# Mutating a minibinder against an ABM domain-containing protein

The target is an ABM domain-containing protein from Nocardiopsaceae, possibly one domain of a longer chain.

Target sequence: MNPVALVISIRVLPGRRDAFLRGISRNAANALRHEPGCRRFDVVGDPTDENAFWVYEVFADEDALAAHRRTPHFLRWQREKAELVVPDSQVDRLGPLLVGGA

Starting binder, 93 residues: MKKSEIKKALKKVEKLFKKVEKDQSKAPKMLKYLKKFRKKIDPEDIIGLAAINMLIETVKKLMKMPPGSKEAKEAIELIDSQLDFVDDILLEN

Predicted structure:
């Protein structure tokens, strides 16, 4: 059974960076603590743009990712994120994790 | 449901969980009560329903695990942490 990796790029509205980092930190912590299928949840800054971020998530399988998207912390984060992120800036790329640990 | 009714229901869930910790075969009774509790949650409280559903799914998985197995012990610990989180969500703490 192959883990699945989700690579997200996203831009934050001016002045919203700290709120974004607090909110996504809570989502990441709850995913790692309460979802046995969440293996990794990293938030990476873009050194060329303080309002641009990459998010790297790894789940045990596609069912684990689907379960993540039904969690209360994911749904809460989706509502919060709507006020923090540049509209339509989020790009998701999903694929099997072929090499790596997680 | 009013906050006081939610708090009472959550206390009963905690009592049922304490029985499950001592005897995994009590998990079906906990599941039955959780489903009854879920029916009383405001259908528009999507986040609250998601919280109850997350807990229900973990209890369902525990019911399929060999009693006393490492897998079952981990599921019981997960239910414990999820209960604290569910309290926070439903009571909006």
């Amino acid at each position: 059974m192959n883990p699945v990796a989700l690579v997200i790029s996203i831009r934050v509205l001016p002045g919203r960076r700290d709120a974004f980092l607090r909110g996504i930190s809570r989502n990441a912590a709850n995913a790692l603590r309460h979802e046995p299928g969440c293996r990794r949840f990293d938030v990476v800054g873009d050194p060329t743009d303080e309002n641009a971020f990459w998010v790297y998530e790894v789940f045990a399988d596609e069912d684990a990712l689907a379960a993540h998207r039904r969690t209360p912390h994911f749904l809460r984060w989706q509502r919060e994120k709507a006020e923090l992120v540049v509209p339509d800036s989020q790009v998701d790329r999903l694929g099997p994790l072929l090499v790596g640990g997680a | 449901m009013k906050k006081s009714e939610i708090k009472k229901a959550l206390k009963k869930v905690e009592k049922l969980f304490k029985k499950v910790e001592k005897d995994q075969s009590k998990a079906p009774k906990m599941l039955k009560y959780l489903k009854k509790f879920r029916k009383k949650i405001d259908p528009e409280d999507i986040i609250g329903l998601a919280a109850i559903n997350m807990l229900i799914e973990t209890v369902k998985k525990l019911m399929k695990m060999p009693p006393g197995s490492k897998e079952a012990k981990e599921a019981i610990e997960l239910i414990d942490s999820q209960l604290d989180f569910v309290d926070d969500i439903l009571l909006e703490n």

The site is largely helical. One stretch of the target presents Asn30, His34 and, in a loop, Pro36; another presents Pro72, His73, Leu75, Arg76 and Arg79. From the binder's third helix, Ile47, Ala50, Ala51 and Met54 gather around Pro72. From its fourth, Leu78, Ser81, Gln82 and Phe85 meet His34, while Ile89 rests on Pro72.

Every structure and outcome here is a computer prediction, and none has been measured in the laboratory. All mutations are in the binder, and each mutant is built from and compared with the current lead, the best design so far.

## Mutant 1: leucine 78 to tyrosine, phenylalanine 85 to glutamate, isoleucine 89 to valine

Predicted affinity is far lower. In the starting design, Leu78 lies against the target's His34 and Pro36, Phe85 against its Asn30, His34 and His73, and Ile89 against its Pro72. With all three replaced, the model cannot place the binder reliably, and no one mutation can be blamed.

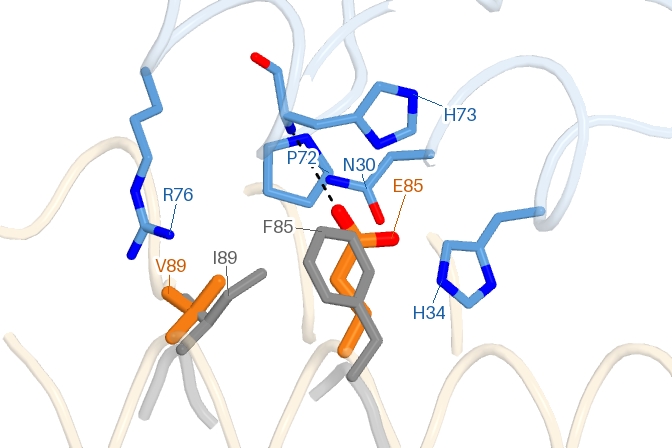
Phenylalanine 85 to glutamate and isoleucine 89 to valine near the target's Asn30, His34, Pro72, His73 and Arg76, with old side chains gray, new ones orange and target residues blue. These views use one predicted model apiece and draw its polar contacts as dashes; a bond that most other predictions lack is treated as absent in the text.

## Mutant 2: isoleucine 47 to tryptophan, phenylalanine 85 to leucine, isoleucine 89 to aspartate

This combination is expected to hurt badly, and no dependable complex emerges. Ile47 normally nestles among the target's Pro72, Leu75, Arg76 and Arg79. Tryptophan may crowd that space, leucine offers less surface than Phe85, and aspartate puts a charge where Ile89 met the proline. Any of these could contribute.

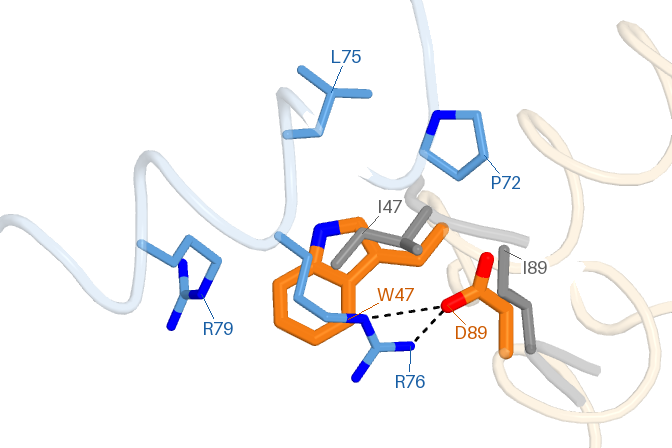
Isoleucine 47 to tryptophan and isoleucine 89 to aspartate, with the target's Pro72, Leu75, Arg76 and Arg79.

## Mutant 3: glutamate 92 to histidine

The mutant is much less likely to bind, by the model, which finds no convincing arrangement for it. Glu92 sits in the binder's terminal loop and has no lasting contact with the target, so the contacts do not explain this result.

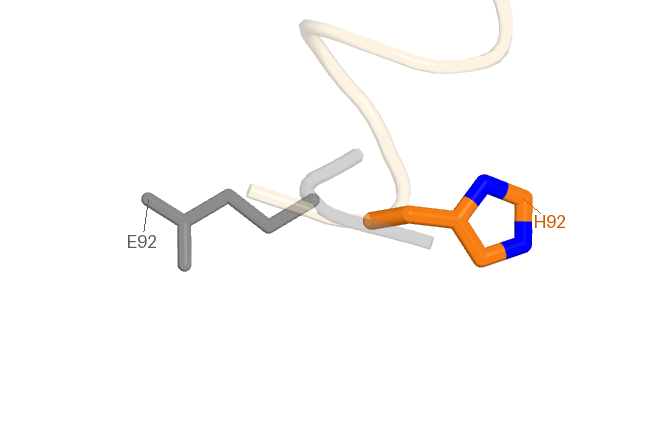
Glutamate 92 to histidine, with no target residue close enough to draw.

## Mutant 4: phenylalanine 85 to glutamate

The result is a large predicted gain, and this mutant becomes the current lead. Glu85 keeps the ring's contacts with the target's Asn30, His34 and His73, and adds hydrogen bonds to both histidines and to the backbone of His73. A carboxylate probably suits this polar pocket because it can accept hydrogen bonds that phenylalanine cannot.

Elsewhere, the backbone of the binder's Ser81 bonds to His34 and Ile89 reaches the target's Arg76, while Met54 leaves His34. The same mutation was part of mutant 1, so a poor combination can conceal a useful member.

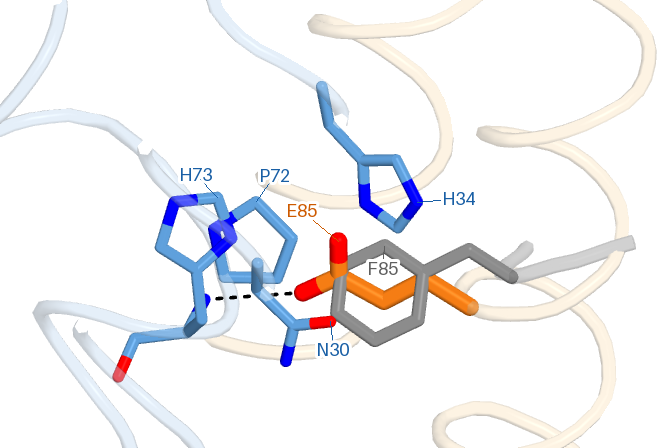
Phenylalanine 85 to glutamate, with the target's Asn30, His34, Pro72 and His73.

## Mutant 5: alanine 50 to valine, leucine 78 to aspartate, glutamate 85 to tyrosine

These mutations are predicted to impair binding severely, leaving the binder's position uncertain. Tyrosine removes the carboxylate that just helped, which makes it a reasonable suspect. However, valine also adds bulk where Ala50 meets the target's Pro72, and aspartate replaces the nonpolar contact of Leu78 with His34 and Pro36.

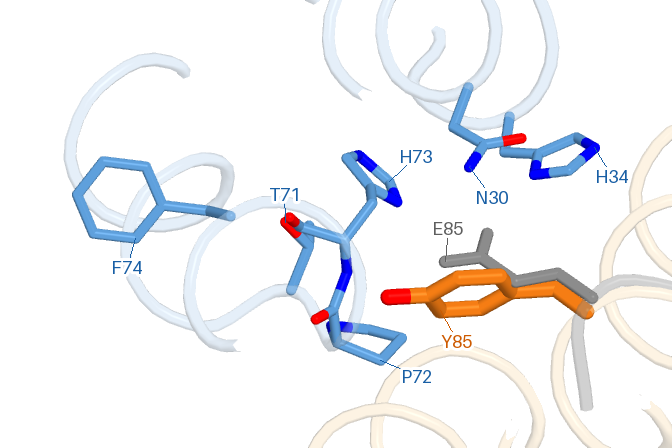
Glutamate 85 to tyrosine, with the mutant laid onto the earlier design's pose beside the target's Asn30, His34, Pro72 and His73.

## Mutant 6: methionine 54 to tryptophan, leucine 78 to tyrosine, aspartate 88 to alanine

Predicted affinity is higher, and all three mutations are carried forward in the current lead. Trp54 covers the target's Thr71 as well as Pro72, as a broad ring is well able to do. Tyr78 stays on His34 but loses Pro36. Ala88 simply rests against Arg76, where aspartate formed a salt bridge.

The binder also shifts on the target. Its Glu77 now pairs with Arg33, Ser81 presses against His34, and Gln82 hydrogen-bonds to Asn30. Ile47 gives up Pro72 and Arg76, and Ala50 gives up Pro72. With so much rearranged, credit belongs to the combination.

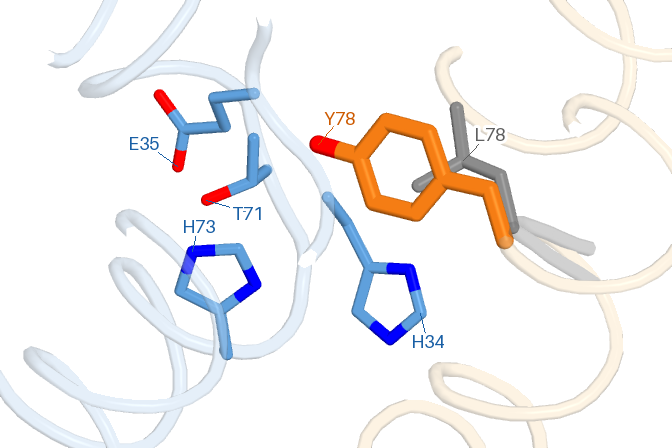
Leucine 78 to tyrosine, with the old binder laid onto the new pose beside the target's His34, Glu35, Thr71 and His73.

## Mutant 7: glutamate 77 to tyrosine

A large predicted loss follows. Glu77, on the fourth helix, forms a salt bridge with the target's Arg33 and touches His34, whereas tyrosine holds no stable contact. The binder's Glu92 picks up a salt bridge with Arg76, evidently without compensating. The acid at 77 appears to help secure this edge of the interface.

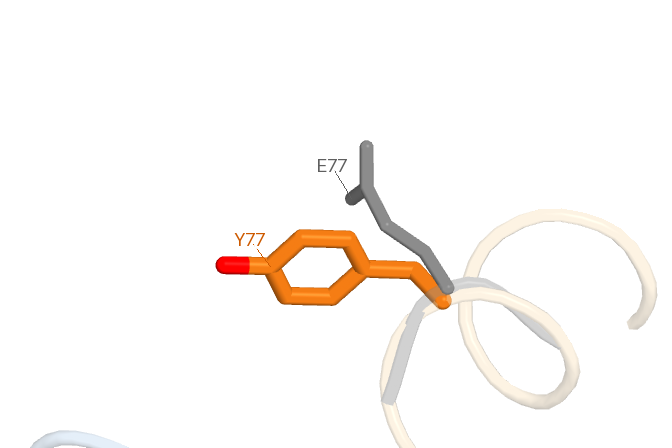
Glutamate 77 to tyrosine, with the old binder laid onto the new pose and no target residue close enough to draw.

## Mutant 8: isoleucine 89 to valine

Predicted affinity is essentially unchanged, and the current lead keeps isoleucine. Valine, shorter by one carbon, loses the target's Pro72 but still lies against Leu75 and Arg76, and its backbone still hydrogen-bonds to Arg79. The extra reach to the proline seems dispensable.

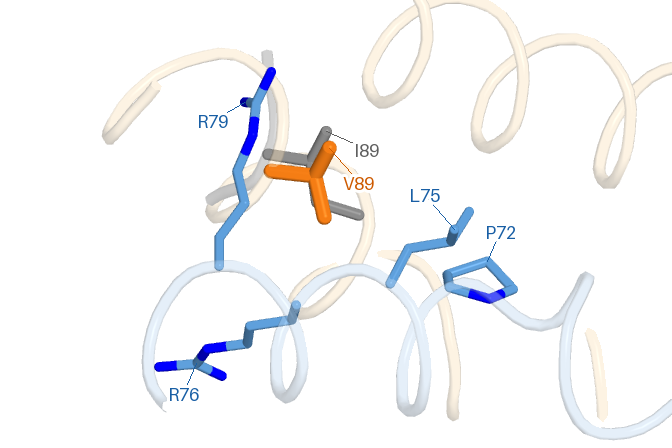
Isoleucine 89 to valine, with the target's Pro72, Leu75, Arg76 and Arg79.

## Mutant 9: alanine 88 to glutamate, isoleucine 89 to proline, asparagine 93 to aspartate

By the model, binding becomes far less likely. Glu88 gains a salt bridge with the target's Arg76, but Pro89 only grazes Arg79, surrendering isoleucine's packing and backbone hydrogen bond. Asp93 loses a faint contact with Arg79. The binder's Ile47 also leaves Leu75, while Tyr78 gains His73. Proline lacks the backbone NH that a helix needs, so distortion of the fourth helix is a plausible, though unisolated, cause.

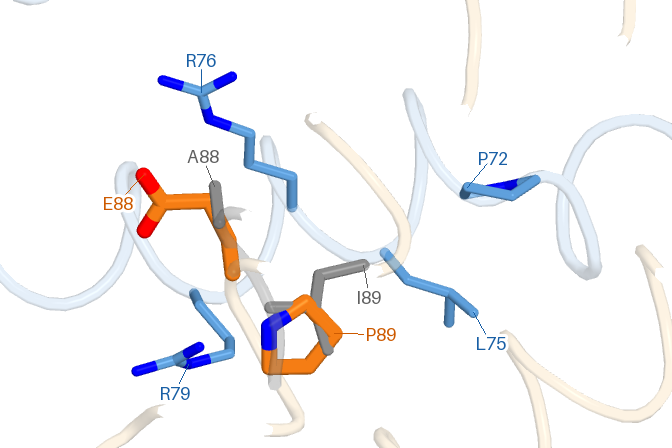
Isoleucine 89 to proline and alanine 88 to glutamate, with the target's Pro72, Leu75, Arg76 and Arg79.

## Mutant 10: glutamate 85 to lysine

Reversing this charge is expected to hurt. Since the binder shifted, Glu85 has formed salt bridges with the target's Arg26 and Arg76. Lysine preserves the packing against Pro72, His73 and Arg76 but cannot make those bridges, and a new pairing of the binder's Glu92 with Arg76 does not recover the loss. Because the packing survives, negative charge is probably what matters here.

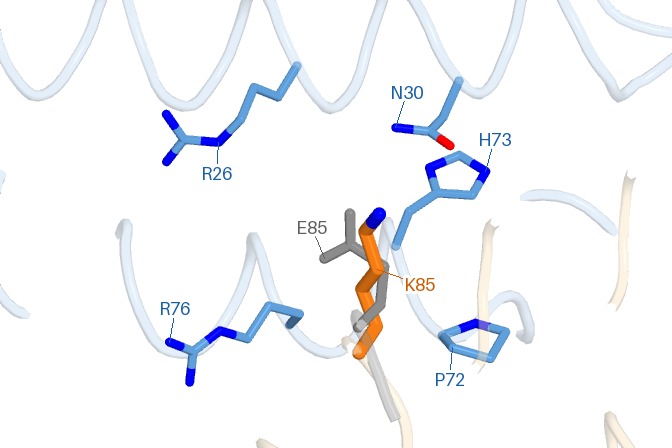
Glutamate 85 to lysine, with the target's Arg26, Asn30, Pro72, His73 and Arg76.

## Mutant 11: isoleucine 47 to leucine, isoleucine 89 to glutamate, glutamate 92 to aspartate

Predicted affinity drops sharply. Leu47 merely brushes the target's Leu75, and the shorter Asp92 hardly reaches Arg79, where their predecessors made fuller contact. Glu89 keeps Leu75 and gains a salt bridge with Arg79 and a hydrogen bond to the backbone of Arg76, but no longer packs against Pro72 or Arg76. The new polar bonds may be a poor trade for close nonpolar contact.

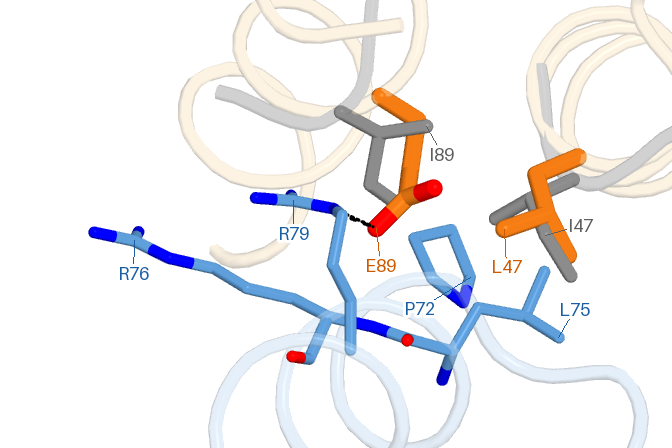
Isoleucine 89 to glutamate and isoleucine 47 to leucine, with the target's Pro72, Leu75, Arg76 and Arg79.

## Mutant 12: isoleucine 47 to leucine

On its own, this mutation makes no appreciable difference to predicted binding, and it is not retained. Leucine keeps the contact with the target's Leu75 and adds Arg79. Either nonpolar isomer fits, which suggests that the loss in mutant 11 involves the changes at 89 or 92.

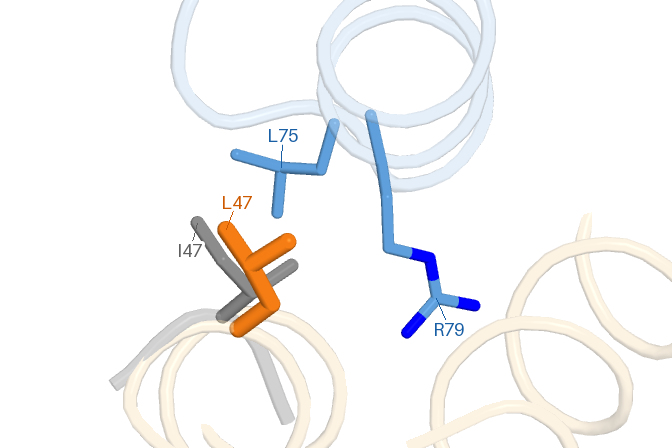
Isoleucine 47 to leucine, with the target's Leu75 and Arg79.

## Mutant 13: glutamine 82 to threonine, alanine 88 to arginine, glutamate 92 to serine

The model predicts a steep loss. Gln82 hydrogen-bonds to the target's Asn30 and His73, while the shorter threonine only touches Pro72. Arg88 trades alanine's contact with Arg76 for a place beside Arg79, bringing positive charges together, and Ser92 falls away from Arg79. The binder's Glu77 and Ser81 also release Arg33 and His34. Lost hydrogen bonds and repulsion may both contribute.

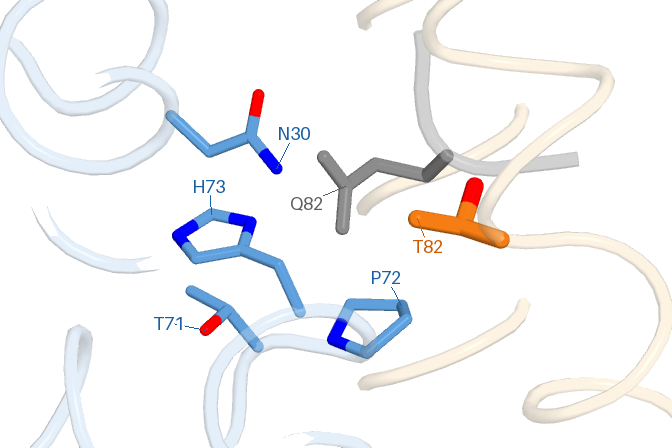
Glutamine 82 to threonine, with the target's Asn30, Thr71, Pro72 and His73.

## Mutant 14: tryptophan 54 to aspartate, tyrosine 78 to aspartate, isoleucine 89 to proline

Binding is predicted to be greatly impaired, and no trustworthy pose results. Small acids replace the rings that covered the target's Thr71, Pro72 and His34, and proline again enters the fourth helix, at the residue facing Leu75 and Arg76. Each could be damaging, but their effects cannot be separated.

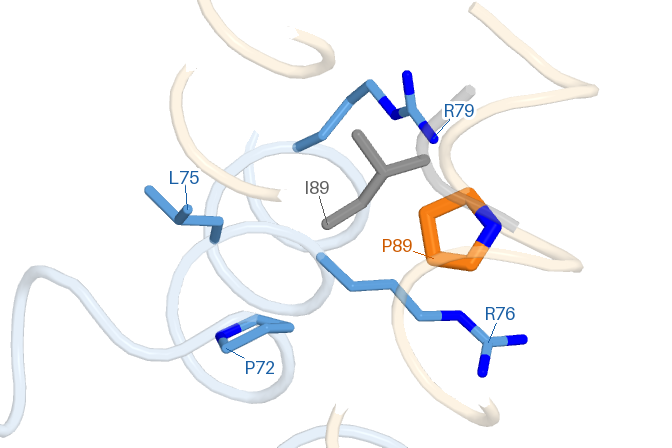
Isoleucine 89 to proline, with the mutant laid onto the earlier design's pose beside the target's Pro72, Leu75, Arg76 and Arg79.

## Mutant 15: tyrosine 78 to phenylalanine, isoleucine 89 to valine, glutamate 92 to histidine

Together these are predicted to improve binding, and the mutant becomes the current lead. Phe78 retains the target's His34 and adds Glu35, so the tyrosine hydroxyl seems unnecessary. Val89 again gives up Pro72 while holding Leu75, Arg76 and the backbone bond to Arg79. His92 lies against Arg79 as glutamate did, and the binder's Trp54 extends to Arg70.

Valine alone was neutral, which points toward the other mutations or their combination. His92 was strongly unfavorable in the starting design, so its effect evidently depends on context.

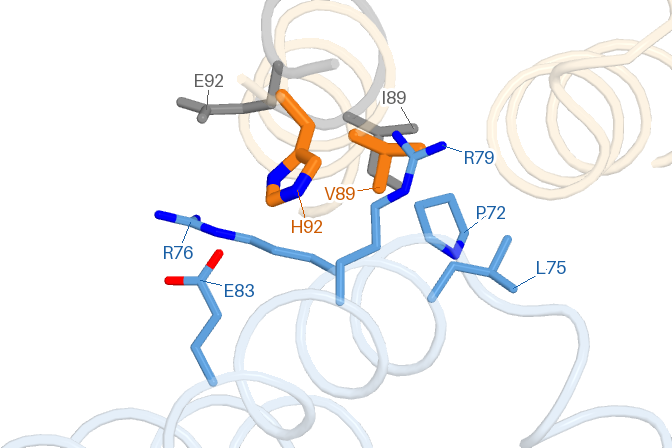
Isoleucine 89 to valine and glutamate 92 to histidine, with the target's Pro72, Leu75, Arg76, Arg79 and Glu83.

## Mutant 16: aspartate 45 to glutamate, isoleucine 47 to alanine, alanine 88 to methionine

This mutant is far less likely to bind, by the model, and its placement is unresolved. In the current lead, Asp45 reaches from a loop to form a salt bridge with the target's Arg79, Ile47 covers Leu75 and Arg79, and Ala88 sits against Arg76. A longer acid could misalign the bridge, alanine could leave a gap, and methionine could crowd the arginine.

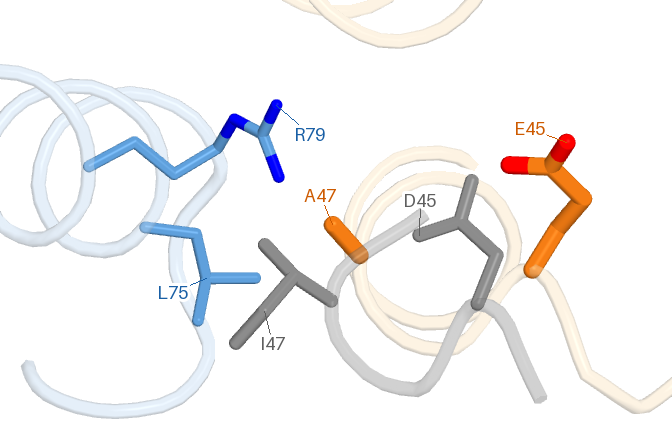
Isoleucine 47 to alanine and aspartate 45 to glutamate, with the target's Leu75 and Arg79.

## Mutant 17: phenylalanine 78 to valine, glutamate 85 to aspartate, leucine 90 to valine

Predicted affinity is much lower, with no reliable complex to inspect. All three side chains shrink. Valine offers less surface than Phe78 to the target's His34 and Glu35, and aspartate may be too short to span Arg26 and Arg76 as Glu85 does. Leu90 only skims Arg79, so its contacts offer little explanation.

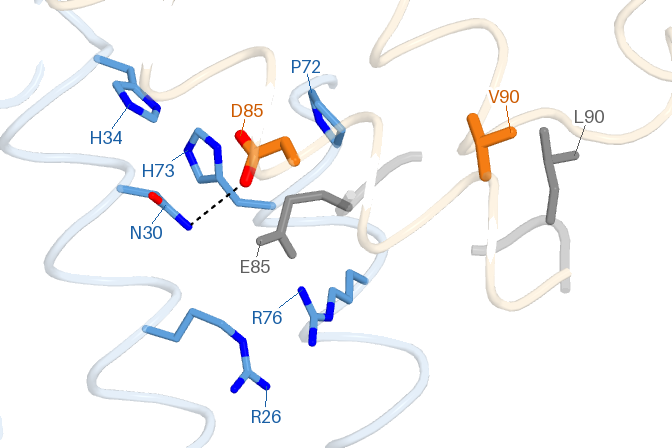
Glutamate 85 to aspartate and leucine 90 to valine, with the target's Arg26, Asn30, His34, Pro72, His73 and Arg76.

## The final design and what the target favors

Mutant 15 is the best design overall, with a confidently modelled interface and far higher predicted affinity than the start. It carries Trp54, Phe78, Glu85, Ala88, Val89 and His92.

Final sequence: MKKSEIKKALKKVEKLFKKVEKDQSKAPKMLKYLKKFRKKIDPEDIIGLAAINWLIETVKKLMKMPPGSKEAKEAIEFIDSQLDEVDAVLLHN

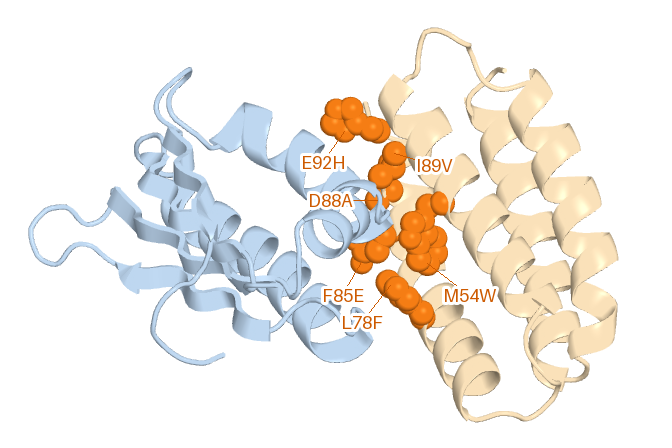
The whole final complex, with the target pale blue, the binder pale orange and side chains that differ from the start as orange spheres.

The predictions most clearly favor glutamate at binder position 85, between the target's Arg26 and Arg76. They also favor keeping Glu77, although its salt bridge with Arg33 is not among the final contacts. Further polar links in the final model join the binder's Ser81 to His34, Gln82 to Asn30 and His73, and Asp45 to Arg79.

Around these, the model prefers nonpolar packing. Isoleucine or leucine suits position 47, and isoleucine or valine suits 89, both against the target's Leu75. The best combination also has tryptophan at 54 over Arg70, Thr71 and Pro72, phenylalanine at 78 against His34 and Glu35, and alanine at 88 beside Arg76, though none is tested alone.

The predictions argue against lysine at 85 and tyrosine at 77. On the weaker evidence of combined mutations, they also discourage proline or an acid at 89, arginine at 88, and small side chains at 47, 54, 78 or 82. Despite the site's arginines, a new salt bridge does not ensure a predicted gain, particularly when nonpolar packing is lost with it.